Engineer: The target is Peptidase M15A C-terminal domain-containing protein, with this sequence: MLNKYFKRKEFACRCGCGTSTVDAELLQVVTDVREHFGVPVVITSGHRCAKHNANVGGAKNSMHLTGKAADIKVQGITPYRVWSYLTARYPNRYGIGSYQNFTHIDVRDGCARW

The starting antibody Fv, numbered sequentially along each chain, is: VH: QVQLQESGPGLVKPSETLSLTCTVSGGSISGRFVDWGWIRQPPGKGLEWIGSIYSGGYTEYNPSLKSRVTISVDTSKNQFSLKMNSMTAADTAVYYCARETMVLGASPSTRNSYEFDYWGQGTLVTVSS VL: QSALTQPPSVSGAPGQRVAISCTGSSANIGSLVDVHWYQQLPRTAPKLLIYGNSKRPSGVPDRFSGSQSGTSASLVITGLQPEDEADYFCQSDDISSEAEVFGTGTKVTVL

Predicted starting complex, target first:
């Protein structure tokens, strides 16, 4: 059990390799989103092993490879609104991306937006 | 509509390995946010979750059975399977396969949970010498 | 694994109301975990009856209702009918063991 909102299996690599690393800072940021919006959050992608990352077209140095990234969907909230919250809350930290069907958050050293 | 059907031997000798297969029809085993589970019920008794598998192969097992259980998936055949080692008379039960679906938390304080929305008909496995 | 506690049996006449309790702990029923219910007719597989504490799948009559409070959940059948004679099981997620857990089961008898 990770915390009161999330089980480890929600972040696990979907290829079945058994890999389920989740960085503690990432978990806090995702939990902040869950608490802020007060609605369920779905982890659409968490940890990705190298094989799975390649199969889904992920970058070679993707933060998903080390359990430091999550793609999330917040029930009833657009990916852009989640992006807007995260960018306002963490203006000089993290990688945050808005996609059509999810928001990407990673706890990189530095700041990236897309 | 999704349907599940168990297949495998109805009789297993003590200390041998049970091998069961569940065939999924009317839908793909590769759906997102669904897992595939095995549950057993000893005659006249309640339900016991054995374990579950995501179509990509990620597994969870009942801690009391974990040391002797393996669940696997074959997406090309739309099937998943149960292997249980070292069977004893206490393992005599009806074995069900079922689809396990994520349900969003009902309130702001509850986590996402999982429920079994489709079940196979069950197959009786007797462990006897 | 811990089981959720249910009364072994309840009974009622046709048209009456029966209630089935499901009692757990903060690890498996409480503010963090929702409860699901299953009906098992004689010699058949279980069928999902209630999910997310109180929601009914398509095809389940509204005389079946569910609720959750504290470390307990309840299934209520109003307008009891002969076809409701079955075993009923609650199910939840035990957050300490990360296992799916079922209740001990309740036989409903229609008099």
């Amino acid at each position: 059990m990770l915390n009161k909102y999330f089980k480890r299996k929600e972040f696990a690599c979907r290829c079945g390799c058994g890999t389920s690393t989740v960085d503690a800072e990432l978990l806090q940021v995702v939990t902040d989103v869950r608490e802020h919006f007060g609605v369920p959050v779905v982890i659409t992608s968490g940890h990705r092993c190298a094989k799975h990352n390649a199969n889904v077209g992920g970058a070679k140095n993707s933060m998903h490879l080390t359990g430091k990234a999550a793609d999330i969907k917040v029930q009833g909230i657009t990916p852009y609104r989640v992006w807007s919250y995260l960018t306002a809350r963490y203006p000089n930290r993290y990688g945050i991306g808005s996609y059509q069907n999810f928001t990407h958050i990673d706890v990189r050293d530095g700041c990236a937006r897309w | 509509q999704v349907q599940l059907q168990e297949s495998g031997p109805g009789l297993v000798k003590p200390s041998e390995t049970l091998s069961l297969t569940c065939t999924v029809s009317g839908g793909s085993i590769s759906g997102r946010f669904v897992d595939w589970g095995w549950i057993r019920q000893p005659p006249g008794k309640g339900l016991e979750w054995i374990g579950s598998i995501y179509s990509g192969g990620y597994t969870e097992y009942n801690p009391s059975l974990k040391s002797r259980v393996t669940i696997s998936v074959d997406t090309s055949k739309n099937q998943f399977s149960l292997k249980m080692n070292s069977m004893t008379a206490a393992d005599t039960a009806v074995y069900y396969c079922a689809r396990e679906t994520m349900v969003l938390g009902a309130s702001p304080s509850t986590r996402n949970s999982y429920e079994f929305d489709y079940w196979g008909q069950g197959t009786l496995v007797t462990v006897s010498s | 694994q811990s089981a959720l506690t249910q009364p072994p049996s309840v009974s009622g006449a046709p048209g009456q109301r029966v209630a089935i309790s499901c009692t757990g702990s903060s690890a498996n029923i409480g503010s963090l975990v929702d409860v699901h219910w299953y009906q098992q007719l004689p010699r058949t597989a279980p069928k999902l009856l209630i999910y997310g504490n109180s929601k009914r799948p398509s095809g389940v009559p509204d005389r079946f209702s569910g609720s959750q409070s504290g470390t307990s959940a309840s299934l209520v059948i109003t307008g009891l009918q002969p076809e409701d004679e079955a075993d009923y099981f609650c199910q939840s997620d035990d957050i300490s063991s990360e296992a799916e857990v079922f209740g001990t089961g309740t036989k409903v008898t229609v008099l």

Analyst: All structures and binding effects here are predicted from modelled interfaces, not measured.

Engineer: Light E98, in CDR-L3, lies against target M1 and hydrogen-bonds to its backbone. Does light E98D weaken the interaction?

Analyst: No, it is predicted to tighten, and this mutant becomes the baseline. Aspartate keeps both M1 contacts and also meets target K7. The shorter acid may fit better between them, though the heavy chain shifts too: its G56 trades a backbone hydrogen bond with target G16 for bonds with C17 and G18.

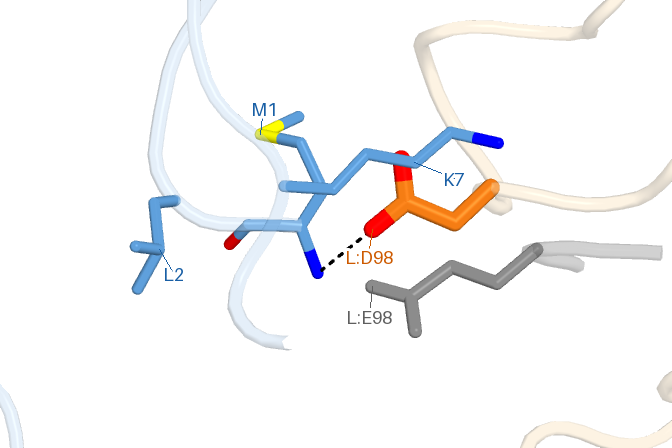
Light E98D beside target M1, L2 and K7, with the old side chain gray, the new one orange and target residues blue. Each close-up shows one of several predicted models, with close polar atoms joined by dashes; the text goes by what most predictions agree on, which may be fewer bonds.

Engineer: Light D98 now touches target M1 and K7. Report the expected outcome of light D98F relative to the baseline.

Analyst: Likely greatly impaired, so D98 stays. The complex cannot be modelled with confidence, leaving the new contacts unknown. Presumably a bulky, uncharged ring is a poor substitute for a small acid beside a lysine.

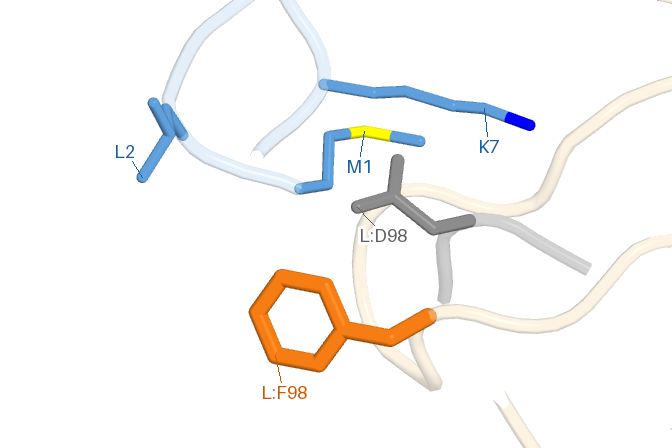
Light D98F with target M1, L2 and K7.

Engineer: Heavy P108, in CDR-H3, hydrogen-bonds through its backbone to target R34. Is binding lower or higher after heavy P108R?

Analyst: Higher, by prediction, and the mutation joins the baseline. Arginine keeps that bond and rests against target G38. Its positive charge might suit nearby target E35, but no salt bridge appears, so that is conjecture.

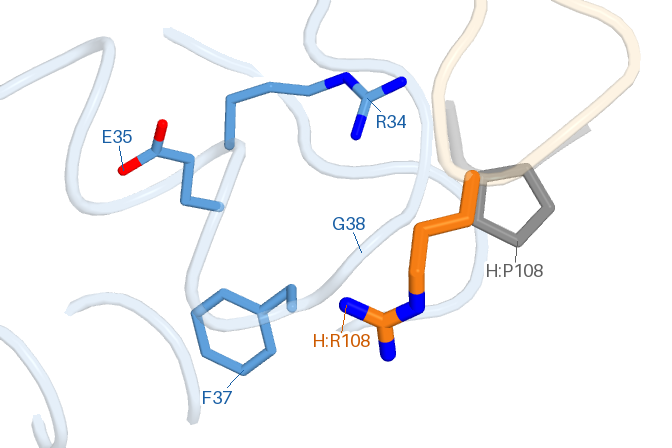
Heavy P108R with target R34, E35, F37 and G38.

Engineer: In the same loop, heavy L104 sits against target P40 and Q75. Is binding preserved in the heavy L104I mutant?

Analyst: No, predicted binding is reduced, and leucine stays. Isoleucine keeps both partners and adds target V42, while heavy R111 loses touch with target K4. Branching closer to the backbone may nudge the loop out of position.

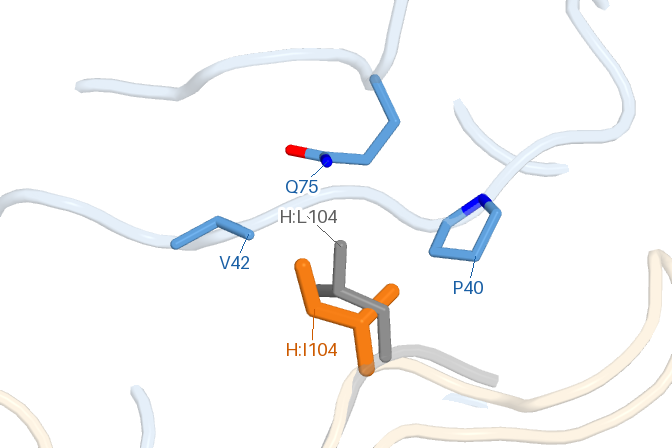
Heavy L104I with target P40, V42 and Q75.

Engineer: Light D93, in CDR-L3, forms a salt bridge with target K7. What is the expected outcome of light D93E?

Analyst: Probably improved binding, and it is carried forward. Glutamate keeps the bridge and also lies along the lysine, while heavy E60 gains its own bridge to K7. The extra methylene plausibly lets the acid make closer contact without giving up the charge pairing.

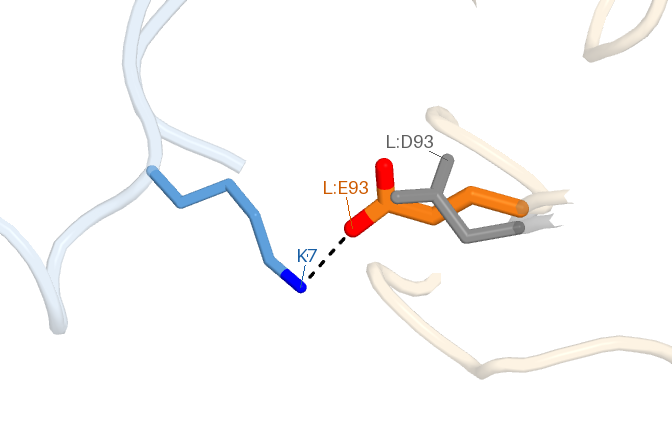
Light D93E with target K7.

Engineer: Heavy G105, in CDR-H3, only grazes target P40. Does heavy G105Q weaken the interaction?

Analyst: Yes, it is predicted to, so glycine stays. Glutamine merely brushes target R34 and P40. Heavy R111 and N112 gain hydrogen bonds, but heavy G56 loses its bond to target G16, heavy Y58 leaves target A12, and heavy E100 loses a salt bridge with target K9. The loop may depend on glycine's small size or flexibility.

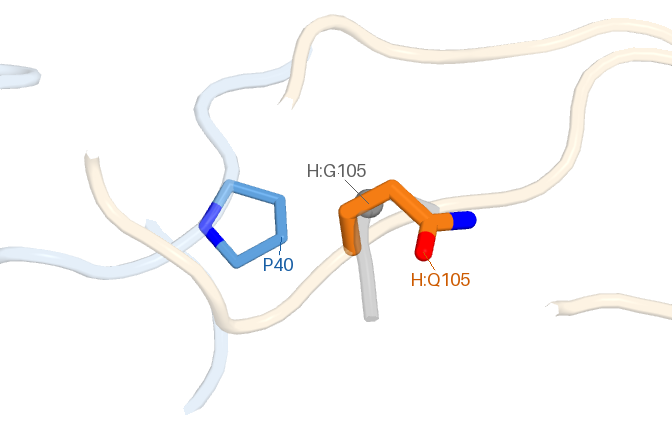
Heavy G105Q with target P40.

Engineer: Light D98 still bonds to the backbone of target M1 and touches K7. Report the expected outcome of light D98E on the current baseline.

Analyst: Likely impaired, and aspartate is retained. Glutamate touches K7 but loses M1 altogether, although it reached M1 in the starting design. In both settings only aspartate engages the two together, which suggests that length matters here as well as charge.

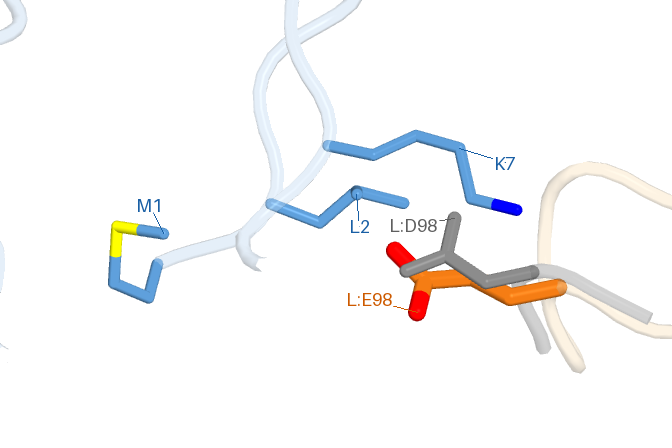
Light D98E with target M1, L2 and K7.

Engineer: Heavy S109, in CDR-H3, makes faint contact with target Y5 and R34. Is binding lower or higher after heavy S109E?

Analyst: Neither; the prediction is essentially the same, and the baseline keeps serine. Glutamate only skims target K4, Y5 and R34, and heavy Y114 loses contact with target K7. An acid near basic residues seems to add little unless it pairs with one.

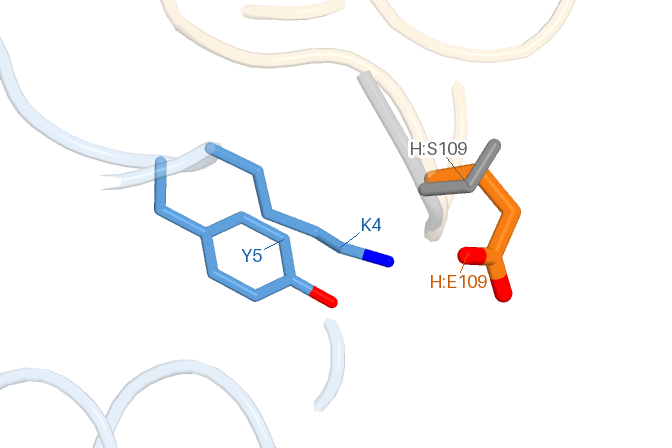
Heavy S109E with target K4 and Y5.

Engineer: Heavy G56, in CDR-H2, makes a backbone-to-backbone hydrogen bond with target G16. Is binding preserved in the heavy G56V mutant?

Analyst: No, it drops in the model, so G56 remains. Valine touches G16 but the hydrogen bond is gone, as is the bridge from heavy E100 to target K9. A branched side chain probably stops the two backbones from approaching closely.

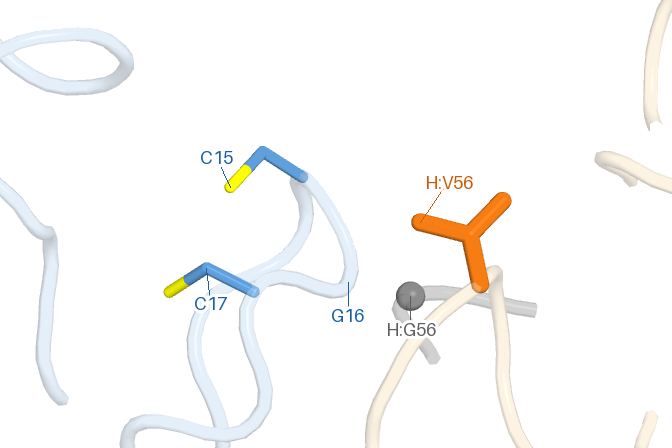
Heavy G56V with target C15, G16 and C17, the old binder overlaid on the new pose.

Engineer: Light S96, in CDR-L3, just brushes target M1. What is the expected outcome of light S96N?

Analyst: Probably diminished binding, and serine stays. Asparagine engages M1 no better. Meanwhile heavy R111 loses its hydrogen bond to the backbone of target N3, and light L32 loses target K4. The larger residue may disturb how the target's N-terminal stretch sits against the antibody.

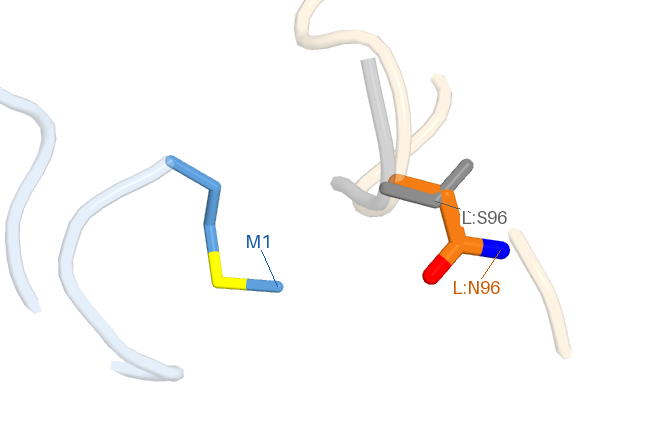
Light S96N with target M1.

Engineer: Heavy R108 has a backbone hydrogen bond to target R34 and rests against G38. Does heavy R108Y weaken the interaction?

Analyst: Yes, the modelled interaction is weaker, so arginine stays. Tyrosine makes the same contacts, so they don't explain the difference. Arginine's advantage over both proline and tyrosine could come from its charge or its flexible side chain.

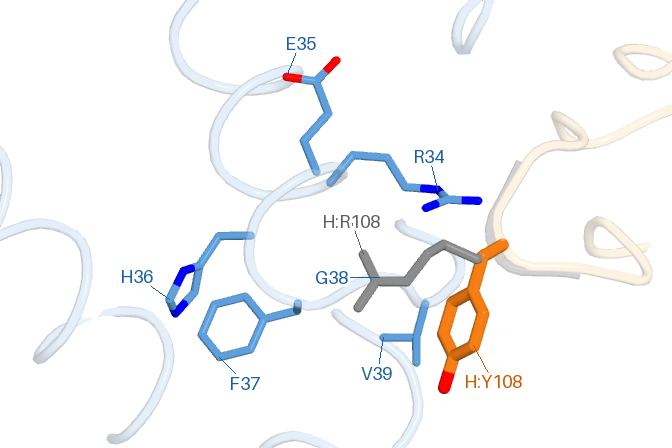
Heavy R108Y with target R34, E35, H36, F37, G38 and V39.

Engineer: Heavy Y54, in CDR-H2, leans on target A12. Report the expected outcome of heavy Y54N relative to the baseline.

Analyst: Likely improved, making this the new baseline. Asparagine has only slight contact with target A12 and C13, but heavy Y58 now reaches target G18 and T19. Removing one ring may let its neighbour settle against that target loop. This apparently outweighs losing the heavy R32 contact with target R14 and the heavy E60 bridge to target K9.

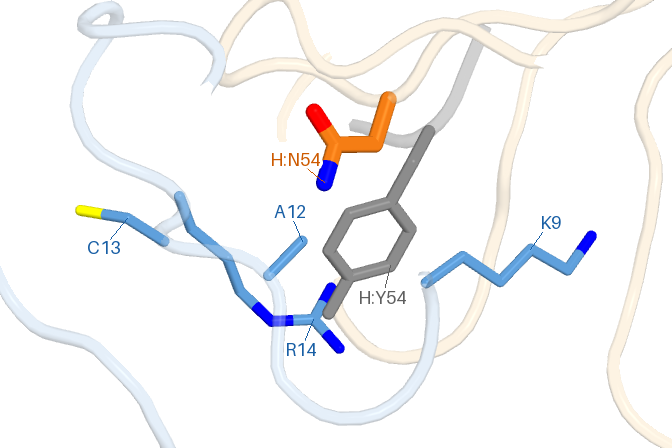
Heavy Y54N with target K9, A12, C13 and R14.

Engineer: Heavy R32, in CDR-H1, hydrogen-bonds to the backbone of target T44. Is binding lower or higher after heavy R32A?

Analyst: Neither; it is predicted to be about the same, and arginine is kept. Alanine has no lasting target contact, while heavy N112 gains a hydrogen bond to target E10. Either the T44 bond contributes little or that gain offsets it.

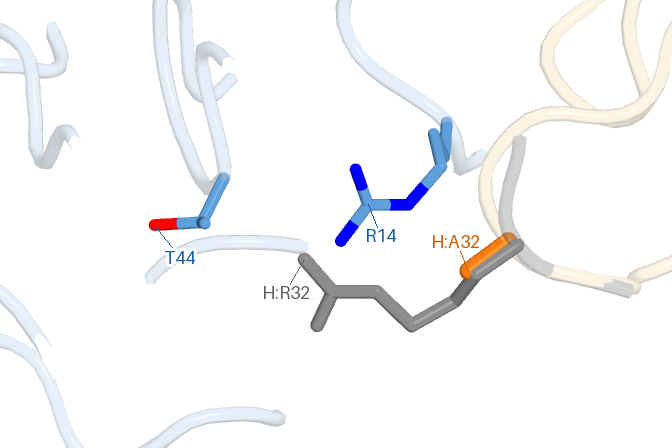
Heavy R32A with target R14 and T44.

Engineer: Light L32, in CDR-L1, lies against target K4. Is binding preserved in the light L32Q mutant?

Analyst: No, it is expected to fall, and leucine stays. Glutamine makes no stable contact with the target. Leucine probably covers the hydrocarbon stem of the lysine, a job a polar amide does less well.

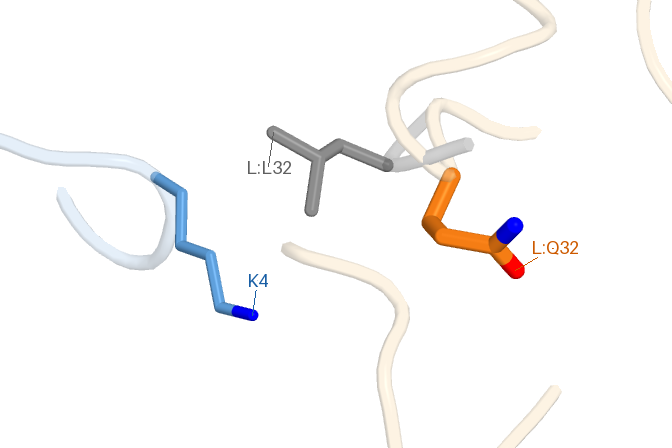
Light L32Q with target K4.

Engineer: Which design comes out best overall?

Analyst: The one carrying heavy Y54N+P108R and light D93E+E98D. It is predicted to bind far better than the start, with a confidently modelled interface. Its sequence is: VH: QVQLQESGPGLVKPSETLSLTCTVSGGSISGRFVDWGWIRQPPGKGLEWIGSINSGGYTEYNPSLKSRVTISVDTSKNQFSLKMNSMTAADTAVYYCARETMVLGASRSTRNSYEFDYWGQGTLVTVSS VL: QSALTQPPSVSGAPGQRVAISCTGSSANIGSLVDVHWYQQLPRTAPKLLIYGNSKRPSGVPDRFSGSQSGTSASLVITGLQPEDEADYFCQSEDISSDAEVFGTGTKVTVL

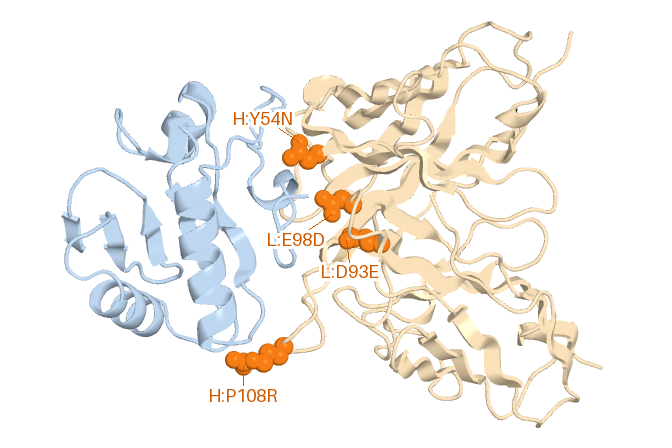
The whole final complex, with the target pale blue, the binder pale orange and side chains that differ from the start as orange spheres.

Engineer: So what does this target want from a binder?

Analyst: The predictions favor acids around target K7 and K9. Light E93, light E100 and heavy E60 bridge to K7, while heavy D35 and E100 bridge to K9. The preferred length depends on position: glutamate at light 93, but aspartate at light 98, where it spans target M1 and K7.

They also favor leucine at light 32 against target K4, and at heavy 104 against target P40 and Q75. Heavy F33 and M102 cover target V42 in the model, though neither is tested by mutation. In CDR-H2, glycine at heavy 56 allows backbone bonds to target G16, C17 and G18, and asparagine at heavy 54 seems to leave room for heavy Y58. In CDR-H3, the backbones of heavy 108 and 110 bond to target R34, with arginine preferred at 108 for reasons that remain unclear.

The predictions argue against aromatic rings at light 98 and heavy 108, isoleucine at heavy 104, and glutamine at light 32. They also disfavor the larger side chains tried at heavy G56, heavy G105 and light S96, each of which comes with lost contacts elsewhere in the interface.